# Side-chain swaps in a minibinder against PemK

A phenylalanine in a loop, next to an isoleucine and close to an arginine, is the only aromatic residue at this site on the growth inhibitor PemK from Actinomycetes. Variants of an 86-residue minibinder were compared at the site. All structures and binding effects described here came from computation, and none was measured.

Target sequence: MRGDVYVVPTTRGARGHEQRGPRLGVVVQADDLPLSTVVLAPTSRSAPPRIFRPEVQIAGERTCVLVEQLRTVDVGRLGPLVGHLDLADQRSVDLALELVLGLDRPGNG

Starting binder: MTEKELEKLAKEVNAEVDKFIASKDFNFDADYVGGDEPEEGLPDYLKFMAKIADKFENAKDPKKKEIYLRGFQKITIAIFMRHMAQ

Computed backbone of the complex, before any changes:
Amino acid sequence: MRGDVYVVPTTRGARGHEQRGPRLGVVVQADDLPLSTVVLAPTSRSAPPRIFRPEVQIAGERTCVLVEQLRTVDVGRLGPLVGHLDLADQRSVDLALELVLGLDRPGNG
Amino acid sequence: MTEKELEKLAKEVNAEVDKFIASKDFNFDADYVGGDEPEEGLPDYLKFMAKIADKFENAKDPKKKEIYLRGFQKITIAIFMRHMAQ
């Protein structure tokens, strides 16, 4: 579901070269689509703040959503569900997506 | 800035982004989630994104800020399209 937070797999090379710690991803695609992949925005607690990186709460912890690093993940490769964004946080992610995708400005009018 | 100077900047930014997207340095790593390391430790595509992001966040002139933001949007979309193609 949109706004759900999953553990995202890291498939870089051998396990000894895996990045430290699990990564989380926020589902940003529309609900109820019968798709084999899901569009996610990864999160980070240590990434430098940016105007396009909304801060949200996931499982009681504050983290940033890296909307500029969108990716797709095969649904069968998703890790466990670990949280769900509240409506205010989902709205913040939507605004950041609009900014990085150019949907927030007059240019069509 | 004058309108002519803004047009020149827009062409330069767009050309810089196009050049990077076409380069071998656009060596996208689909599994890498960046942002936790110092800038010099980032892969080249994230270093490029960070450079453009710095420019649009730091620009004082709203018209310059828009030009850099458009460049950032272009590279963000290009990266996602590369991700989808894998």

In the starting model, the binder met the target through helix 2, helix 3 and a loop that included Asp31 to Asp36. Each round applied one or two swaps to the incumbent, the best design up to that point. Swaps always refer to binder residues.

## Round 1: D31Y

With D31Y introduced, the predicted affinity for the target fell. Asp31 in the binder loop had rested against target Thr11, whereas the tyrosine only grazed target Gln69. The binder shifted, losing the backbone hydrogen bond from its Tyr32 to target Arg71 and the hydrogen bonds from its Asp36 to target Ser44 and Ser46. The ring may have been too bulky for the loop to stay seated. Asp31 was retained.

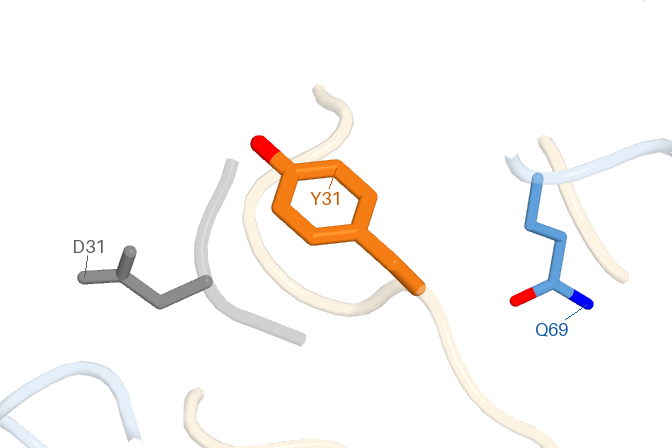
D31Y near target Gln69, with the old binder laid onto the new pose, the old side chain gray, the new one orange and target residues blue. Dashes in these pictures mark polar contacts in a single prediction; the text counts only contacts that most of the models share.

## Round 2: D29N and E57K

The variant carrying D29N and E57K was predicted to bind far less tightly than the incumbent, and it could not be placed reliably on the target. Binder Asp29, in the loop, had made no lasting contact. Glu57 in binder helix 2 had formed a salt bridge with target Arg50 and a hydrogen bond to the backbone of target Ile51. Lysine would repel that arginine and cannot accept a hydrogen bond, making E57K the likelier cause, although the swaps were not separated. Both were dropped.

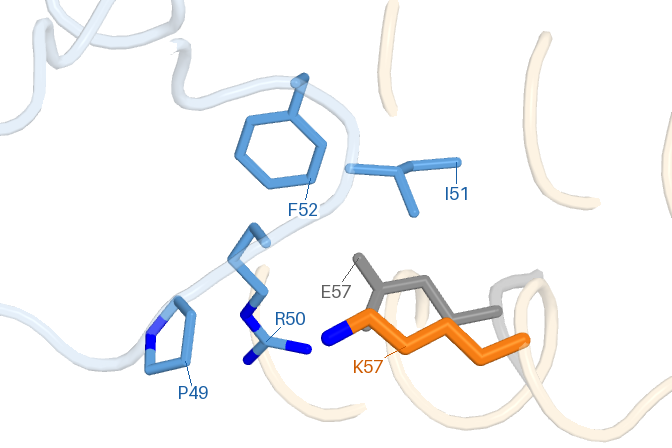
E57K beside target Pro49, Arg50, Ile51 and Phe52, with the variant laid onto the earlier pose.

## Round 3: F28V and M84A

Per the model, F28V with M84A probably enhanced recognition of the target. Binder loop position 28 had no persistent target contact with either side chain, and position 84 in helix 3 only brushed target Thr72 before and after. Both swaps removed hydrophobic bulk, but the contacts did not explain the gain. This variant became the incumbent.

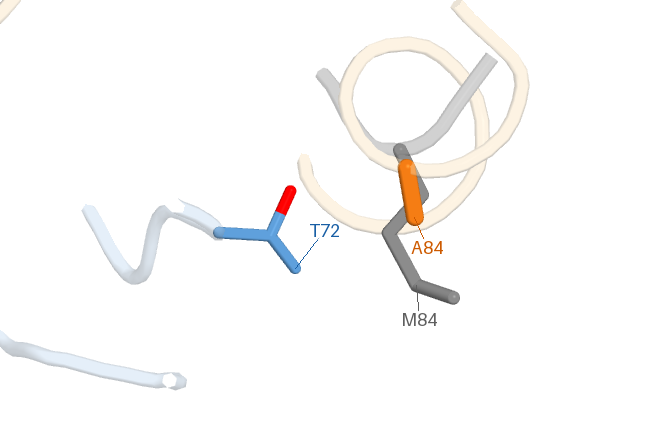
M84A next to target Thr72.

## Round 4: D36T and E66D

Under D36T and E66D, the modelled interface became neither stronger nor weaker. Threonine at binder loop position 36 gave up the salt bridge to target Arg23, while the shorter Asp66 in helix 3 still paired with target Arg105. Binder Gly35 lost its backbone hydrogen bond to target Ser44, but binder Gly34 gained one to target Gln69, and binder Val33 settled against target Pro42. These loop contacts may have offset the losses. The incumbent stayed.

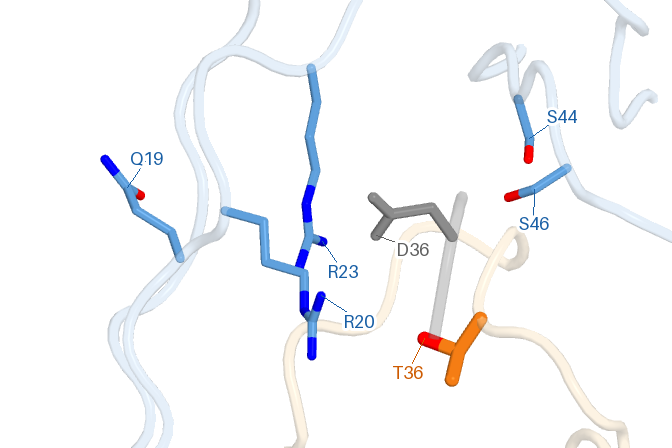
D36T among target Gln19, Arg20, Arg23, Ser44 and Ser46.

## Round 5: V33E

The computed effect of V33E on binding was roughly neutral. Val33 in the binder loop had skimmed several target residues, including Arg23 and Pro42. Glutamate lay against target Arg23 without forming a salt bridge, and binder Phe56 gained contact with target Leu99. Placing an acid beside an arginine was apparently not enough, and the swap was not kept.

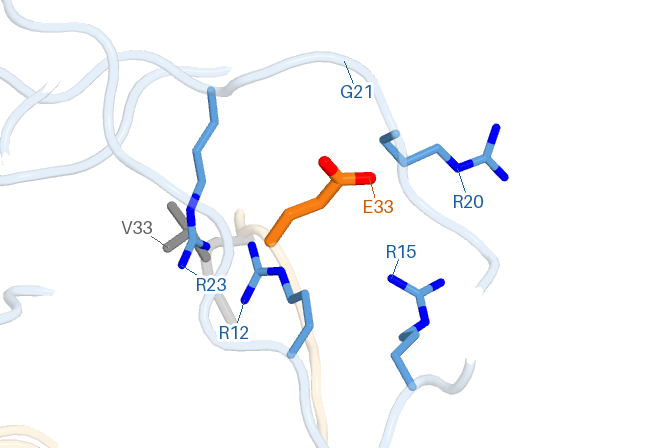
V33E near target Arg12, Arg15, Arg20 and Arg23, with the old binder laid onto the new pose.

## Round 6: D54M and E57D

Once D54M and E57D were made, binding was expected to be far poorer. Asp54 and Glu57 in binder helix 2 had both formed salt bridges with target Arg50, and their replacements hardly reached it. The hydrogen bond to the backbone of target Ile51 also disappeared. Methionine has no charge and aspartate is one carbon shorter than glutamate, so charge and reach may both have mattered, in unknown proportion. Neither swap was carried forward.

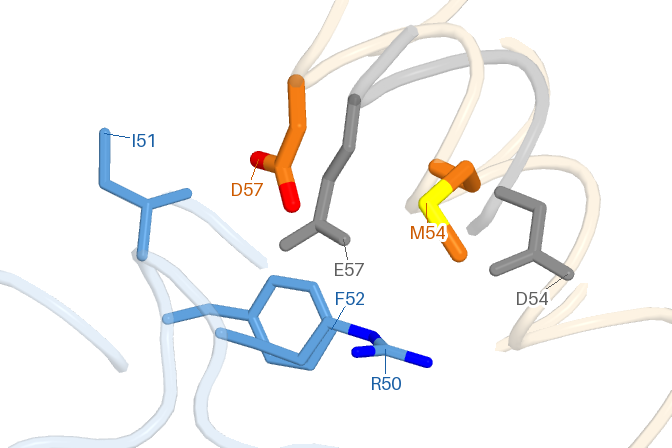
D54M and E57D facing target Arg50, Ile51 and Phe52.

## Round 7: G34N and E39D

With G34N and E39D in the binder loop, predicted affinity held about steady. Asn34, like the glycine before it, made only glancing contacts. Glu39 had grazed target Pro48, whereas Asp39 formed a salt bridge with target Arg50, and binder Gly35 gained a backbone hydrogen bond to target Ser46. The new bridge may have added little because that arginine already had acidic partners. The incumbent was unchanged.

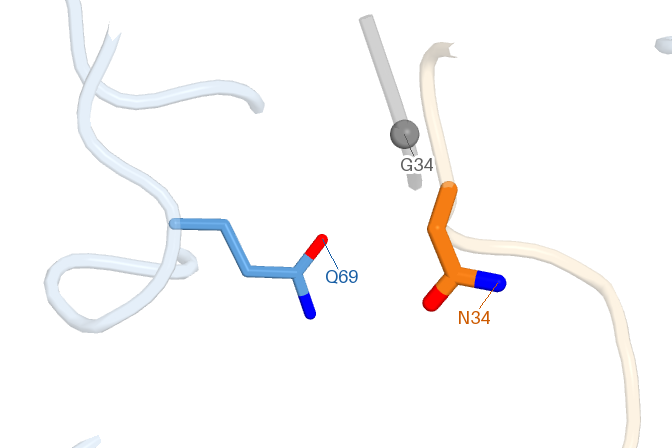
G34N beside target Gln69.

## Round 8: F80I

The F80I variant was modelled as binding less tightly than the incumbent. Phe80 in binder helix 3 had spread across target Val39, Leu70, Arg71 and Thr72, and of these isoleucine kept only Leu70. The salt bridge from binder Asp36 to target Arg23 was lost as well. The smaller, branched side chain probably could not cover the surface that the flat ring had covered, and Phe80 stayed.

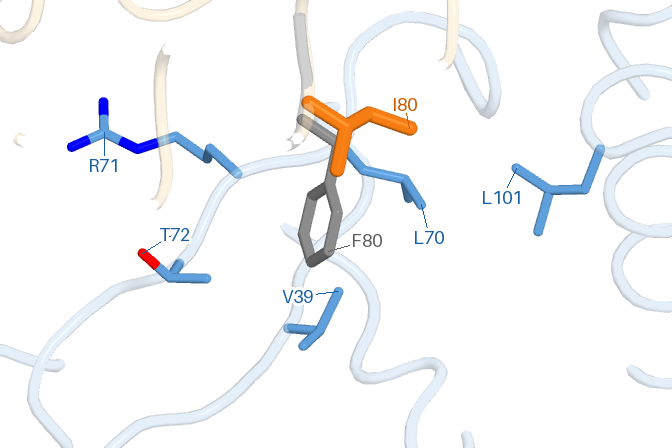
F80I with target Val39, Leu70, Arg71, Thr72 and Leu101.

## Round 9: V33D and F56Y

According to the model, V33D with F56Y probably left recognition intact. In place of valine's light contacts, binder Asp33 made a salt bridge with target Arg20 and a backbone hydrogen bond to target Arg23. However, backbone hydrogen bonds from binder Tyr32 to target Arg71 and from binder Gly35 to target Ser44 were lost, suggesting an even trade. In binder helix 2, Tyr56 leaned on target Ile51 as phenylalanine had. Neither swap was adopted.

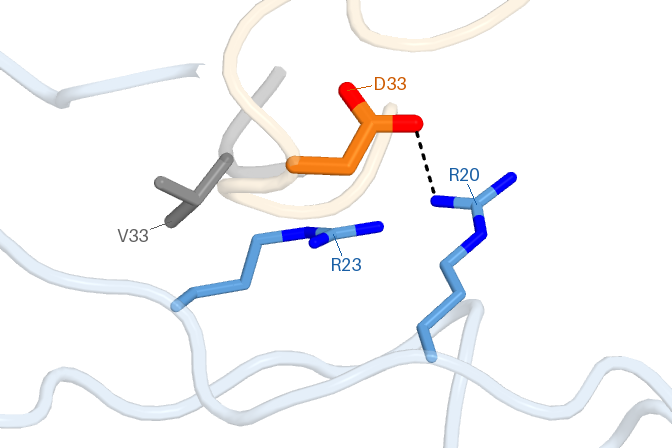
V33D near target Arg20 and Arg23, with the old binder laid onto the new pose.

## Round 10: F72R

Under F72R, the predicted interface became much weaker. Phe72 in binder helix 3 had nestled against target Phe52, Glu68 and Val100, and with arginine there no dependable binding arrangement emerged. Although target Glu68 offered an opposite charge, burying arginine beside a phenylalanine and a valine probably cost more than an ion pair could repay. The swap was rejected.

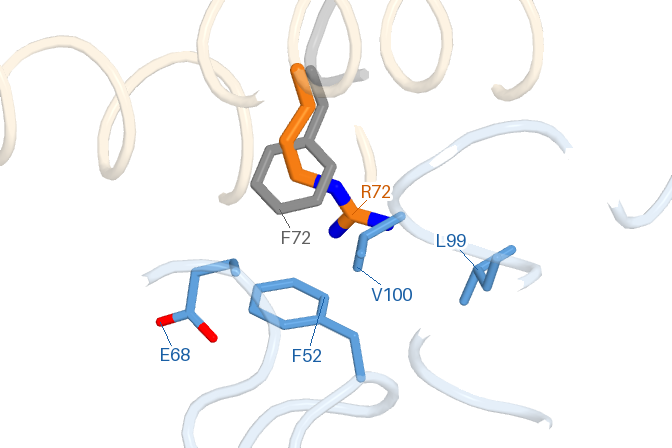
F72R among target Phe52, Glu68, Leu99 and Val100, with the variant laid onto the earlier pose.

## Round 11: H83K

H83K had a favorable computed effect on binding. His83, near the end of binder helix 3, had touched and hydrogen-bonded to target Arg71. Lysine stayed against that residue and bonded to the backbone of target Gln69 and Leu70, plausibly because its long, flexible chain could carry an amino group to the carbonyl oxygens.

The binder loop also adjusted. Asp29 hydrogen-bonded to target Thr11, and Asp31 met target Thr10 and paired backbones with Thr11, while binder Tyr32 and Gly35 lost their backbone bonds to target Arg71 and Ser44. Some of the benefit may therefore have been indirect. H83K joined the incumbent.

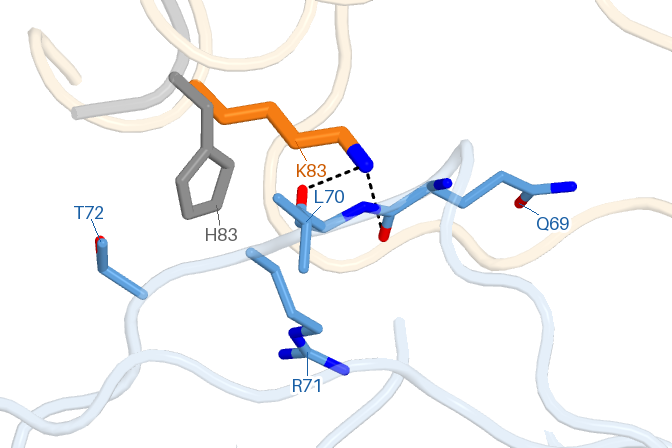
H83K alongside target Gln69, Leu70, Arg71 and Thr72.

## Round 12: Y32H

With Y32H made, binding was expected to be comparable. Tyr32 in the binder loop had only brushed target Thr11, Arg12 and Gln69, and histidine made similarly faint contact with Thr11 and Gln69. Neither ring appeared to contribute much, and tyrosine remained.

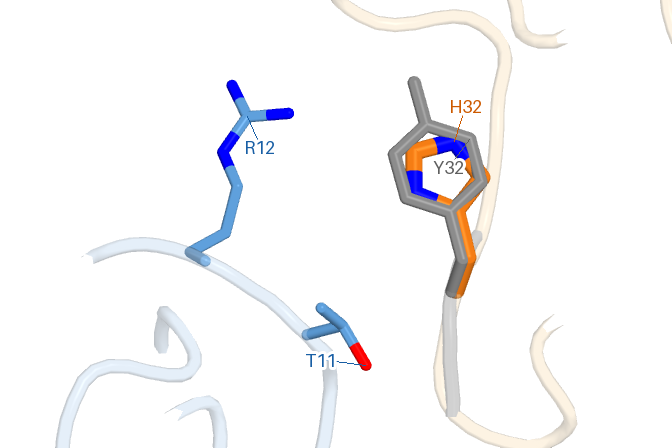
Y32H near target Thr11 and Arg12.

## Round 13: G41D and M49Q

With G41D and M49Q introduced, predicted affinity rose. Binder loop position 41 had no stable target contact in either form. In binder helix 2, Gln49 preserved methionine's packing against target Glu68 and added a hydrogen bond to its backbone. An amide of similar length that can donate such a bond offers a plausible explanation, but an indirect contribution from Asp41 could not be excluded. Both swaps entered the incumbent.

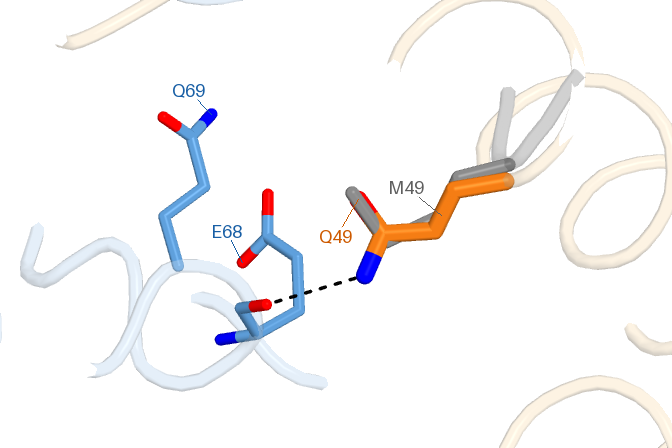
M49Q beside target Glu68 and Gln69.

## Round 14: D31W and Y32S

The complex with the D31W and Y32S variant was predicted to be looser than the incumbent's. Binder Asp31 had touched target Thr10, paired backbones with Thr11 and formed salt bridges with Arg71 and Arg77. Tryptophan merely lay against target Arg77, and binder Ser32 lost tyrosine's contact with target Thr11.

Binder Asp29 also let go of target Thr11, and gains elsewhere, including a backbone hydrogen bond from binder Gly34 to target Arg23, did not compensate. The result fitted round 1 in suggesting that large rings suit position 31 poorly, though Y32S may have contributed. Both swaps were discarded.

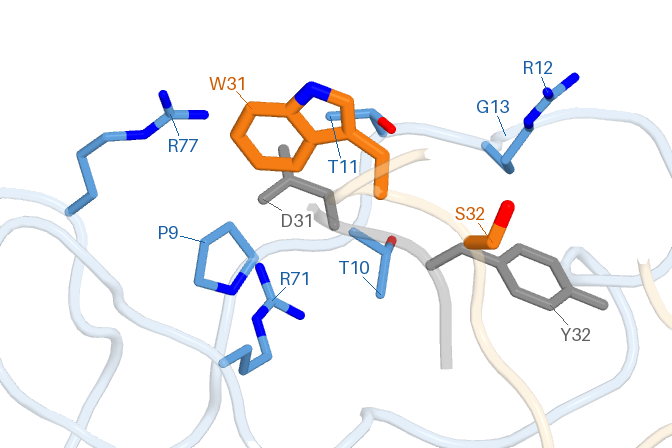
D31W and Y32S with target Pro9 through Gly13, Arg71 and Arg77.

## Round 15: Q49I and A53R

Per the model, Q49I with A53R probably impaired recognition severely. In binder helix 2, Ile49 still touched target Glu68 but lost the hydrogen bond to its backbone. Binder Ala53 had sat against target Phe52. The arginine kept that contact but brought positive charge close to target Arg50 and the target's own Arg53.

Binder Asp54 lost its salt bridge to target Arg50, and binder Glu57 lost its hold on target Ile51. Repulsion and crowding probably disturbed this cluster, although neither swap was tested alone. The incumbent stood.

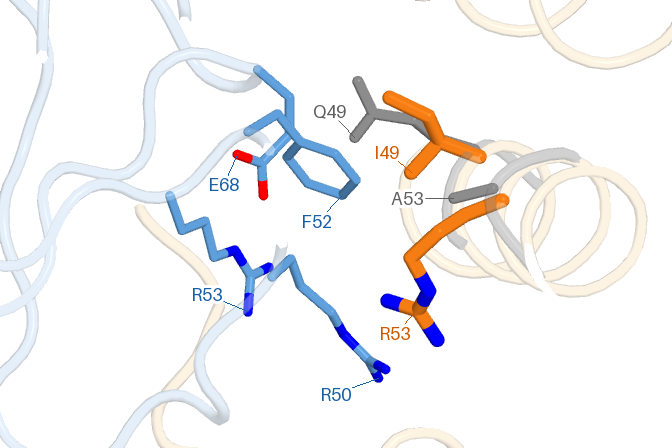
A53R and Q49I facing target Arg50, Phe52, Arg53 and Glu68.

## Round 16: F80W

Under F80W, the modelled interface stayed about as strong. Like phenylalanine, binder Trp80 covered target Val39, Leu70 and Arg71. It also reached target Leu101 and hydrogen-bonded to target Thr72, while binder Lys83 lost its packing against target Arg71. Taken with round 8, this suggested that a broad aromatic face mattered and that extra size brought no net benefit. Phe80 was retained.

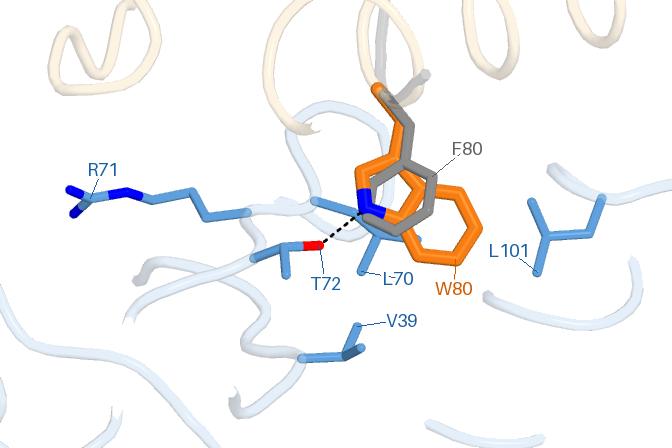
F80W with target Val39, Leu70, Arg71, Thr72 and Leu101.

## Round 17: G34A and F72Q

The computed effect of G34A with F72Q was strongly unfavorable. Binder Gln72 still touched target Phe52 but lost target Glu68 and Val100, and binder Ala34 lacked glycine's backbone hydrogen bond to target Gln69. The binder moved, picking up some packing elsewhere while its Asp29 and Asp31 lost contacts with target Thr11 and Thr10.

Position 34 had accepted asparagine in round 7, whereas replacing Phe72 alone had been very costly in round 10. Loss of the ring was thus the likelier cause, though this round did not isolate it. Neither swap was kept.

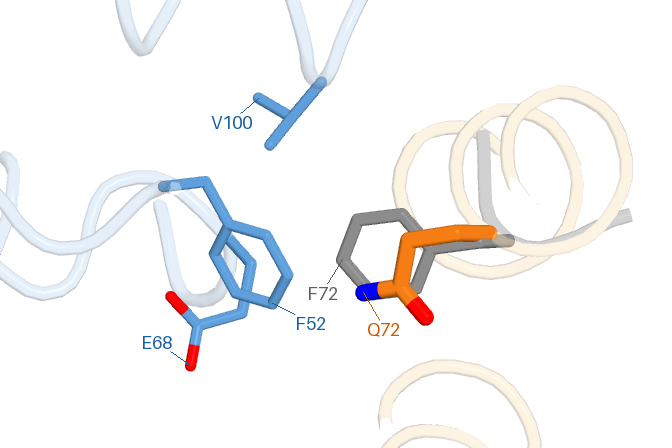
F72Q among target Phe52, Glu68 and Val100.

## The best design and what the target favors

The best design was the incumbent from round 13, carrying F28V, G41D, M49Q, H83K and M84A. It was predicted to bind far better than the starting design, and its interface was modelled with confidence.

Final binder: MTEKELEKLAKEVNAEVDKFIASKDFNVDADYVGGDEPEEDLPDYLKFQAKIADKFENAKDPKKKEIYLRGFQKITIAIFMRKAAQ

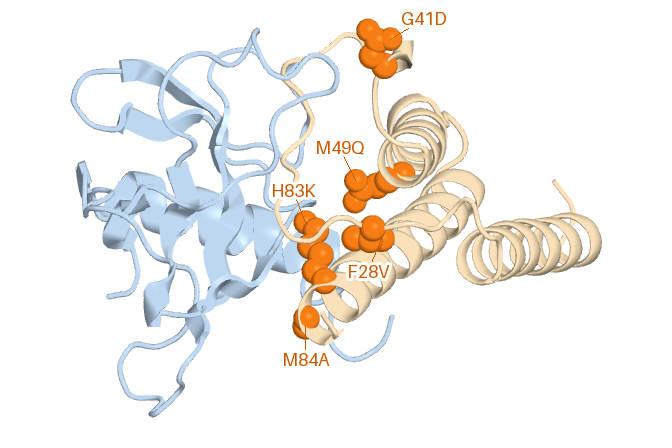
The whole final complex, with the target pale blue, the binder pale orange and side chains that differ from the start shown as orange spheres.

The predictions favored aromatic anchors on binder helix 3. Position 72 called for phenylalanine against target Phe52, Glu68 and Val100, and position 80 for phenylalanine or tryptophan over target Val39, Leu70 and Arg71. They also favored long hydrogen-bond donors directed at the target backbone from Glu68 to Leu70, namely binder Lys83 and, with less certainty because it arrived with Asp41, binder Gln49.

Around target Arg50, Ile51 and Phe52, the preferred arrangement on binder helix 2 was acidic Asp54 and Glu57 beside a small Ala53, although this evidence came entirely from paired swaps. In the binder loop, aspartate was preferred at position 31, while positions 32, 33, 34, 36 and 39 each accepted some change without gain. Smaller side chains at binder positions 28 and 84 helped as a pair, for reasons the contacts did not reveal.

The predictions argued against large rings at binder position 31, a smaller branched residue at 80, polar or charged residues at 72, and, facing target Arg50, any swap like those tried that adds positive charge or removes or shortens an acid.